# An antibody Fv against a SWIM zinc finger protein

An arginine on a target helix sits at the heart of this site, met by both side chains and backbone of the antibody's light chain. The target is a SWIM zinc finger family protein from Lactiplantibacillus plantarum, possibly just one domain of it.

Target: MDWEDYFPTAIAERGYDYYLQGYVTDLKRTKTQITAMVTGTQDYGVVIDLANGDFHGGACECPYANSHPYCKHMAAVLCQATAADKPASPGLFECGVGP

Starting design: VH: QVQLQQSGAEVMKPGASVKISCKGTGYTSTSLRLEWVKQRPGHGLERIGEIGVSVGETNYNEKFRGKATFTADKSSKTAYMQLSSLTSEDSAVYYCARRKIPPGIKVYWGQGTSVTVSS VL: DVLMTQTPLSLPVSLGDQASISCRSSQSLLDSDGNTYLEWYLQKPGQSPKLLIYKVSNRASGVPDRFSGSGSGTDFTLKISRVEAEDLGVYYCFQLWDITGTFGGGTKLEIK

Folding the sequences together gives this model.
């Protein structure tokens, strides 16, 4: 699932840092949604909408999401979901393609 | 190998518009997000903004709002930047760049496109 | 957009000297995640810029350990412990705290 093009570079990088810190919990995936909790200033609920298994927007409870369609918490959830969908190839970490 | 190939040098008259391109090759990743950077002689680097090539999502630094317009072609993995109402202040080398995520590992830069505005 | 101010504009050195370059931002680059989003780039003559340091103090891939970054909040420093000929060029700080990231004005490291 490709999602990084939707996110400003600064936001995607913050999301990756949150994922690495283990701040994404309770990730659940259905045919049409991914839901999770993300620890930030507070705990925020995140919903990712899926269309045919592809990223199709979402929502987050954080204040930034009140005025922006894509926040770091959504990026963090997508990092974790992407890692689960594509088991690591030798030397690859699929969320944002690691070293 | 990852490459960003930019279009060739442009010589333009004041008041005209120019469109330059940046094509990404050598990726296995399906996402491509490109930044544009201006460098005038004696003025250093200035970020113009960025575009997500697959989806067309953009942001612009305030100085370039109304000057630069980004577009993209997903199928060819090519980004475009149009500069309008050219003046001598637009004479510069323009770079496209791609930051690899995770951050800090590598930033890939195009070779630069020279734009010269002369009367 | 966040204003980034570098000093000095030009830094003449002899090979083997220590060098120190300062960068100041118009507002804190500390994010709520505890990270500070400040980078350093080097542009050698006739080349594209190259990332040296990210998140204040982390060296990018392939960057020699004679380069070190430090600072917090609004005040940041790049140090080169022993300048080599390959280190000459223009150094830029860059903030990625805002989605509209901005460069500093640059510091030219040159032989005196």
């Amino acid at each position: 699932m490709d999602w990084e093009d939707y996110f400003p570079t600064a936001i995607a990088e913050r999301g990756y840092d949150y994922y690495l810190q283990g701040y994404v919990t309770d990730l659940k995936r259905t045919k049409t949604q991914i839901t999770a909790m993300v620890t930030g200033t507070q705990d925020y609920g995140v919903v990712i909408d899926l269309a045919n298994g592809d990223f199709h927007g979402g929502a987050c409870e954080c204040p930034y999401a009140n005025s922006h369609p894509y926040c770091k918490h959504m990026a963090a959830v997508l990092c974790q979901a992407t890692a689960a969908d594509k088991p690591a190839s030798p030397g690859l970490f699929e969320c944002g393609v690691g070293p | 190998q990852v490459q960003l190939q930019q279009s060739g040098a442009e010589v333009m008259k004041p008041g005209a518009s120019v469109k330059i391109s940046c094509k990404g090759t050598g990726y296995t990743s399906t996402s491509l997000r490109l930044e544009w950077v201006k460098q005038r002689p004696g003025h250093g680097l200035e970020r113009i903004g960025e575009i997500g090539v697959s989806v067309g999502e953009t942001n612009y630094n305030e100085k370039f709002r109304g000057k630069a317009t980004f577009t993209a072609d997903k199928s060819s993995k090519t980004a475009y930047m149009q500069l309008s109402s050219l003046t001598s202040e637009d004479s510069a080398v323009y770079y496209c760049a791609r930051r690899k995520i995770p951050p800090g590992i590598k930033v890939y830069w195009g070779q630069g496109t020279s734009v010269t505005v002369s009367s | 957009d966040v204003l980034m101010t570098q000093t000095p504009l030009s830094l003449p050195v002899s090979l083997g000297d220590q060098a120190s370059i300062s960068c100041r931002s118009s507002q804190s680059l500390l994010d709520s995640d505890g990270n500070t989003y400040l980078e350093w780039y080097l542009q050698k003559p006739g080349q594209s810029p190259k990332l040296l340091i990210y998140k204040v103090s982390n060296r990018a891939s392939g960057v020699p350990d004679r380069f070190s970054g430090s600072g917090s909040g609004t005040d940041f420093t790049l140090k080169i412990s022993r300048v080599e000929a390959e280190d000459l060029g223009v150094y830029y700080c860059f903030q990625l705290w805002d989605i509209t990231g901005t460069f500093g004005g640059g510091t030219k490291l040159e032989i005196k």

Nothing here comes from an assay: a model predicts every structure and every effect on binding. Numbering is sequential along each chain. Antibody residues are marked VH or VL, and the baseline is the best design so far.

## VH and the target's N-terminal stretch

Problem: We swap VH E to R at position 35 and G to E at position 104. The glutamate grazes target T9, and the glycine has no steady contact. Will the target be bound less tightly?

Solution: No, more tightly, the model predicts, and this mutant becomes the baseline. Neither new residue holds the target steadily. The VH V53 backbone gains a hydrogen bond to target D5 while other contacts lapse, so the contacts leave the gain unexplained.

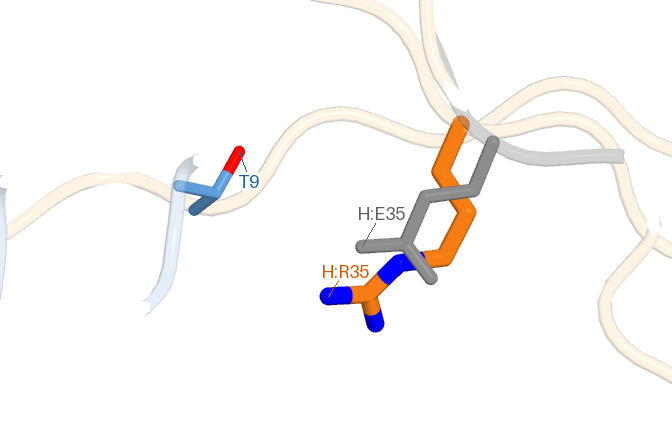
VH E to R at position 35 near target T9, with the old side chain gray, the new one orange and the target blue. Only one of the repeated predictions is pictured each time, with dashes for its possible hydrogen bonds; the text counts only contacts that most of the models share.

Problem: VH R33 hydrogen-bonds to the backbone of target D5 and F7 and rests against F7 and P8, while VH P103 has no steady partner. Does swapping R to M at position 33 and P to H at position 103 improve recognition?

Solution: Yes, predicted recognition improves greatly, and both swaps are kept. The methionine lies against target D5, F7 and P8, and the histidine meets V97. The pose shifts, bringing VH T28 to target S89 and P90. A flexible, nonpolar chain may suit the F7 and P8 surface, though neither swap is tested alone.

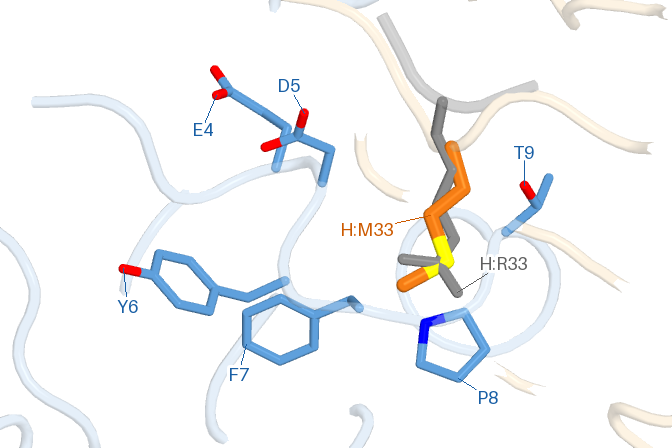
VH R to M at position 33, beside target D5, F7 and P8.

Problem: VH N59 skims target P8, and the VL W97 backbone hydrogen-bonds to target R14. Does swapping VH N to F at position 59 and VL W to Y at position 97 reduce affinity?

Solution: Yes, computed affinity drops sharply, so the baseline stands. The phenylalanine covers target Y6, F7 and P8, and the R14 bond survives, but VH Y27 loses target L92 and VH T28 loses S89. Contact added here may cost contact elsewhere.

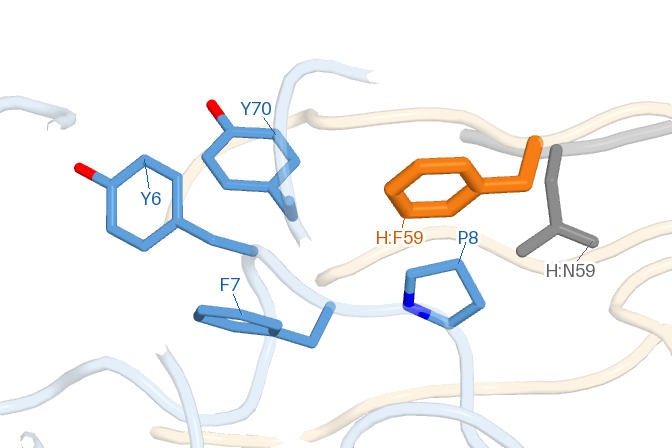
VH N to F at position 59, with target Y6, F7, P8 and Y70.

## The C-terminal loop and the first helix

Problem: VH Y27 and Y108 both lean on target L92. With Y to K at position 27 and Y to W at position 108, is the mutant a tighter or a looser binder than the baseline?

Solution: Much looser, by prediction, and we discard it. Neither replacement keeps a steady contact, and VH T28 lets go of target S89 and P90. The tyrosines probably help enclose the nonpolar leucine.

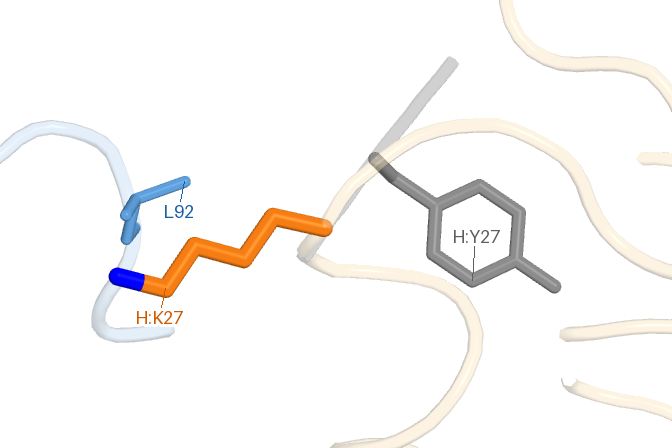
VH Y to K at position 27 near target L92, with the old binder laid onto the new pose.

Problem: In VH, we swap V to T at position 55, R to K at position 99 and I to F at position 101. The valine touches target D5 and Y6, and the arginine touches T9 and salt-bridges E13. The isoleucine contacts E13, Y16 and F93, with backbone bonds to L92 and E94. Can you work out the effect on recognition?

Solution: Modelled recognition improves, giving a new baseline. The threonine adds a hydrogen bond to the target D5 backbone, the lysine keeps the salt bridge, and the phenylalanine keeps the packing and the L92 bond. The added hydroxyl and a ring among aromatic neighbours could each help.

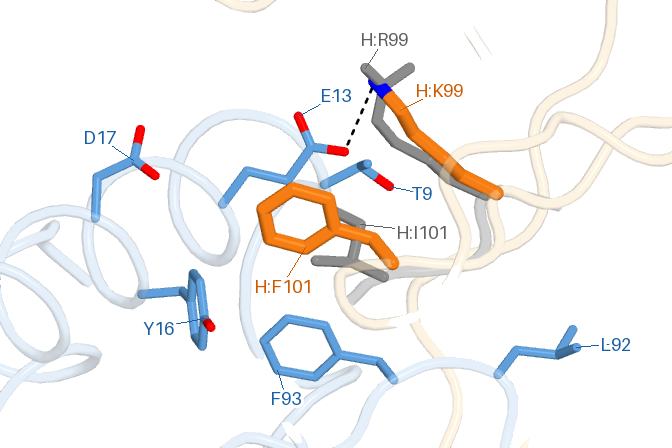
VH I to F at position 101 and R to K at position 99, with target E13, Y16 and F93.

Problem: VH R98 presses on target L92, and VL I99 nestles against target P8, A10 and I11. Will the target be bound less tightly after swapping VH R to M at position 98 and VL I to R at position 99?

Solution: Yes, far less tightly in the prediction, so we keep the baseline. No reliable pose emerges. A charged arginine plausibly fits that nonpolar patch poorly, although the methionine may contribute.

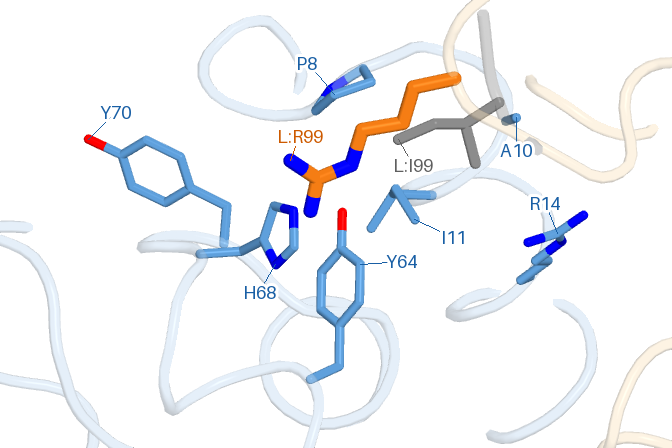
VL I to R at position 99, laid onto the baseline pose near target P8, A10 and I11.

## VL and the target's charged residues

Problem: VL K55 salt-bridges target D17, and the VL L96 backbone bonds to target R14. Does swapping K to R at position 55 and L to S at position 96 improve recognition?

Solution: No, predicted recognition worsens, and neither swap stays. The serine preserves the backbone bond, but the arginine only brushes target E13 and D17. Keeping a charge need not keep a salt bridge, whose loss may explain the decline.

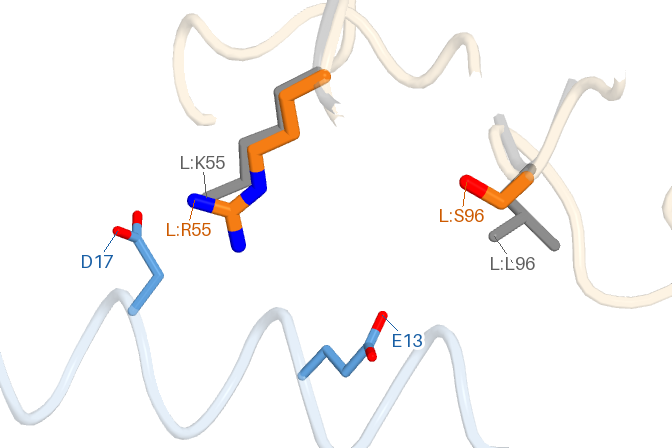
VL L to S at position 96 and K to R at position 55, with target E13 and D17.

Problem: VH N59 lightly meets target P8, and VL D31 salt-bridges target K72. Does swapping VH N to I at position 59 and VL D to S at position 31 reduce affinity?

Solution: Yes, expected affinity falls steeply, and the baseline remains. The model cannot place this mutant with confidence. Serine has no charge to offer K72, which is one possible cause.

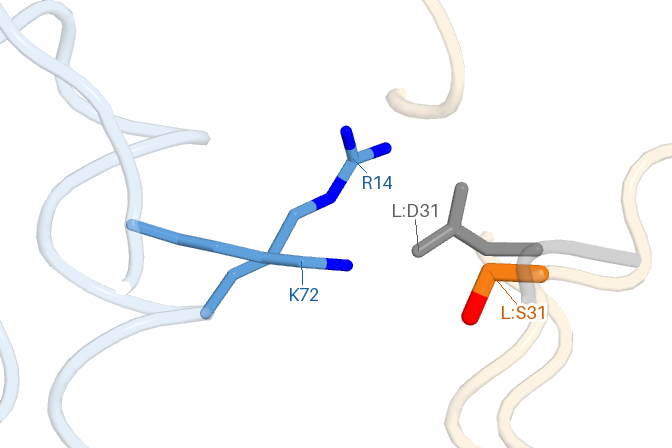
VL D to S at position 31, laid onto the baseline pose near target R14 and K72.

Problem: We swap VH L to G at position 32, VL D to R at position 31 and VL D to Y at position 33. The leucine contacts target T9 and F93, VL D31 pairs with K72, and VL D33 touches Y18. Is this mutant a tighter or a looser binder?

Solution: Far looser, as computed, and it is set aside. Its pose is uncertain. Glycine removes a packing side chain, and arginine would put positive charge near target K72 and R14; either could hurt.

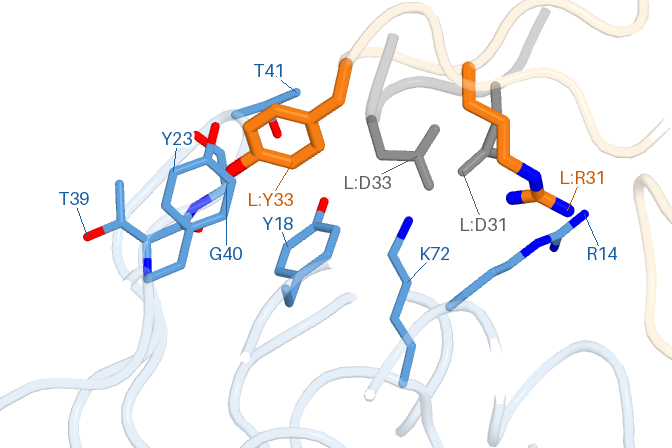
VL D to Y at position 33 and D to R at position 31, laid onto the baseline pose near target R14, Y18 and K72.

## The VH loops around target L92

Problem: VH K99 salt-bridges target E13, and VH K100 lies along L92. How do you expect K to Y at position 99 and K to F at position 100 to affect recognition?

Solution: Predicted recognition suffers badly, so the lysines stay. The phenylalanine still meets target L92, but the tyrosine touches T9 instead of E13, and VH T28 loses contacts with S89 and P90. Target E13 seems to want a positive partner, as arginine and lysine both provide.

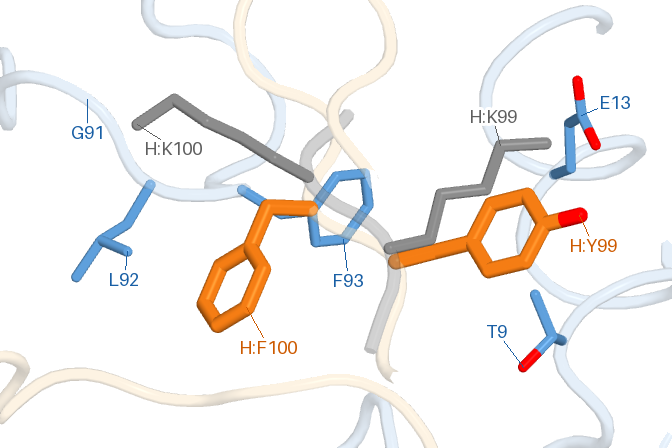
VH K to F at position 100 and K to Y at position 99, with target T9, E13 and L92.

Problem: In VH, we swap Y to N at position 27, L to V at position 32 and N to S at position 59. The old residues touch, respectively, target L92, T9 with F93, and, faintly, P8. Will the target be bound less tightly?

Solution: Yes, much less tightly in the model, and the baseline holds. The asparagine and serine find no steady partner, and the valine merely skims target D5. The shorter side chains probably leave L92 and F93 unsupported.

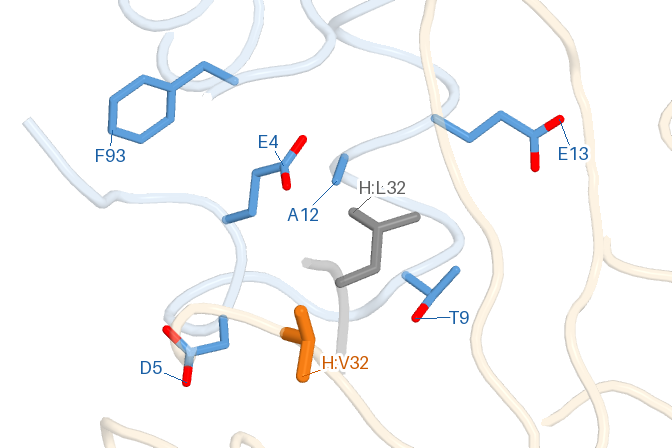
VH L to V at position 32, with target D5, T9 and F93.

Problem: VH Y27 and S31 flank target L92, and the VH S54 backbone bonds to D5. Does swapping Y to M at position 27, S to M at position 31 and S to Y at position 54 improve recognition?

Solution: No, computed recognition is far worse, and we drop the mutant. Without a trustworthy pose, we can only suspect the lost ring or crowding where the serines sit.

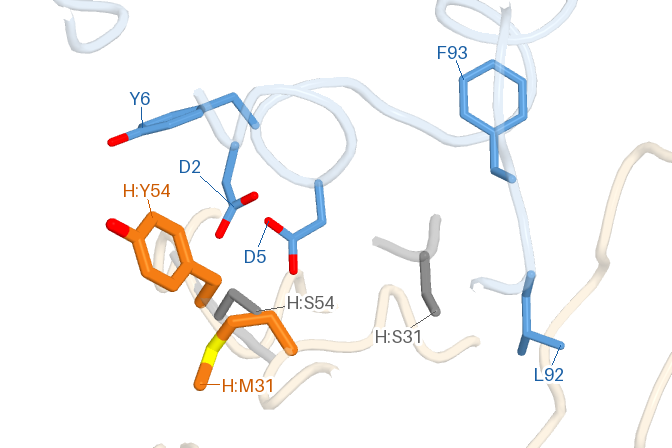
VH S to M at position 31 and S to Y at position 54, laid onto the baseline pose near target D5 and L92.

Problem: VH T28 hydrogen-bonds to the backbone of target S89, P90 and G91, while VH R35 hardly reaches T9. Does swapping T to I at position 28 and R to H at position 35 reduce affinity?

Solution: Yes, predicted affinity decreases, leaving the baseline unchanged. The histidine gains a hydrogen bond to target T9, but the isoleucine has no steady contact, and VH T30 loses its backbone bonds to L92 and F93. The threonine hydroxyl likely helps pin this loop.

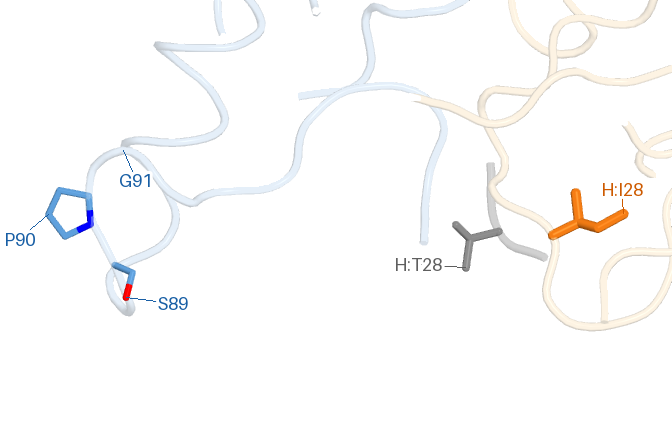
VH T to I at position 28, beside target S89, P90 and G91.

Problem: VH S31 sits against target L92, and VH N59 grazes P8. With S to T at position 31 and N to D at position 59, is the mutant a tighter or a looser binder?

Solution: Much looser, the model says, so neither swap is kept. The aspartate rests on target P8, but the threonine leaves L92 and only brushes E4 and D5. VH T28 and T30 lose backbone bonds to P90 and L92. Even an extra methyl may crowd this spot.

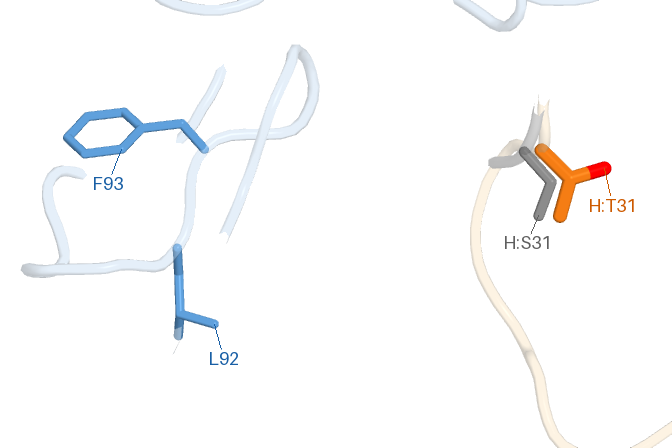
VH S to T at position 31, with target L92 and F93.

Problem: VH S31 contacts target L92, and VL Y37 lies against target R14. What happens to recognition if we swap VH S to D at position 31 and VL Y to Q at position 37?

Solution: Modelled recognition suffers heavily, and the baseline stays. No dependable pose is found. Aspartate may be too large for the spot or repelled by target E4 and D5, while glutamine removes the ring beside R14.

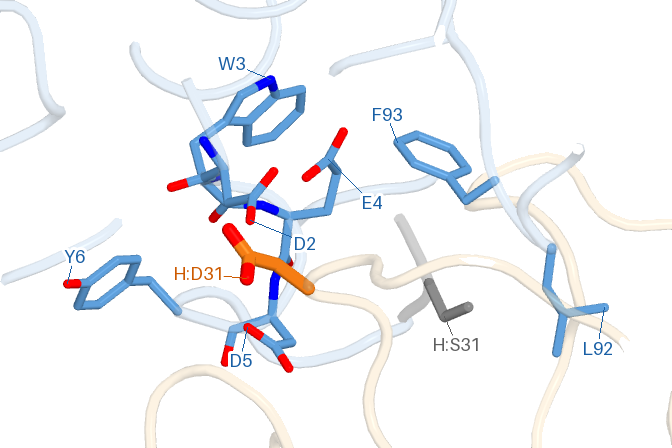
VH S to D at position 31, laid onto the baseline pose near target E4, D5 and L92.

## What the target wants

The best design is the fifth mutant, predicted to bind far better than the start and with a confident interface. Its swaps, all in VH, place M33, R35, T55, K99, F101, H103 and E104.

Final design: VH: QVQLQQSGAEVMKPGASVKISCKGTGYTSTSLMLRWVKQRPGHGLERIGEIGVSTGETNYNEKFRGKATFTADKSSKTAYMQLSSLTSEDSAVYYCARKKFPHEIKVYWGQGTSVTVSS VL: DVLMTQTPLSLPVSLGDQASISCRSSQSLLDSDGNTYLEWYLQKPGQSPKLLIYKVSNRASGVPDRFSGSGSGTDFTLKISRVEAEDLGVYYCFQLWDITGTFGGGTKLEIK

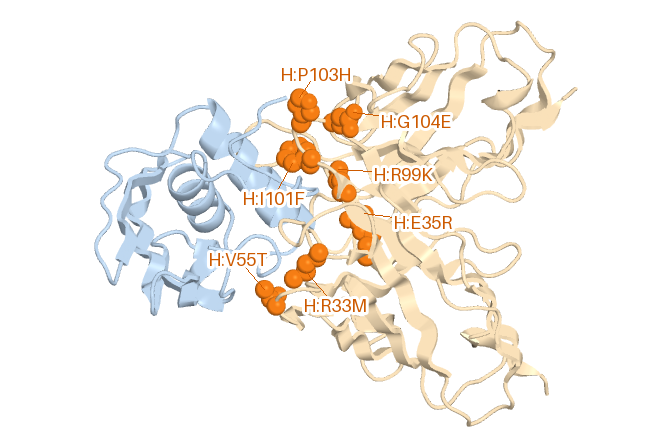
The final complex, with the target pale blue, the binder pale orange and the changed side chains as orange spheres.

Since swaps always come in groups, single-position preferences remain inferences. The predictions favor a firm hold on the target's C-terminal loop: an aromatic at VH 27 and a small serine at VH 31 against L92, threonine at VH 28 bonding to the loop's backbone, and large hydrophobic residues at VH 32 and 101 against F93.

At the N-terminal end, they favor methionine at VH 33 over F7 and P8, threonine at VH 55 by D5, and a nonpolar residue at VL 99. Target E13 and D17 are best met by lysines at VH 99 and VL 55, K72 by aspartate at VL 31, and R14 by tyrosine at VL 37 and the backbone of VL 96 and 97.

The predictions argue against breaking those salt bridges, enlarging VH 31, shrinking VH 32 or gaining contacts at the expense of the L92 loop. Every mutant that replaces VH N59 also fares poorly, though its light contact does not explain why.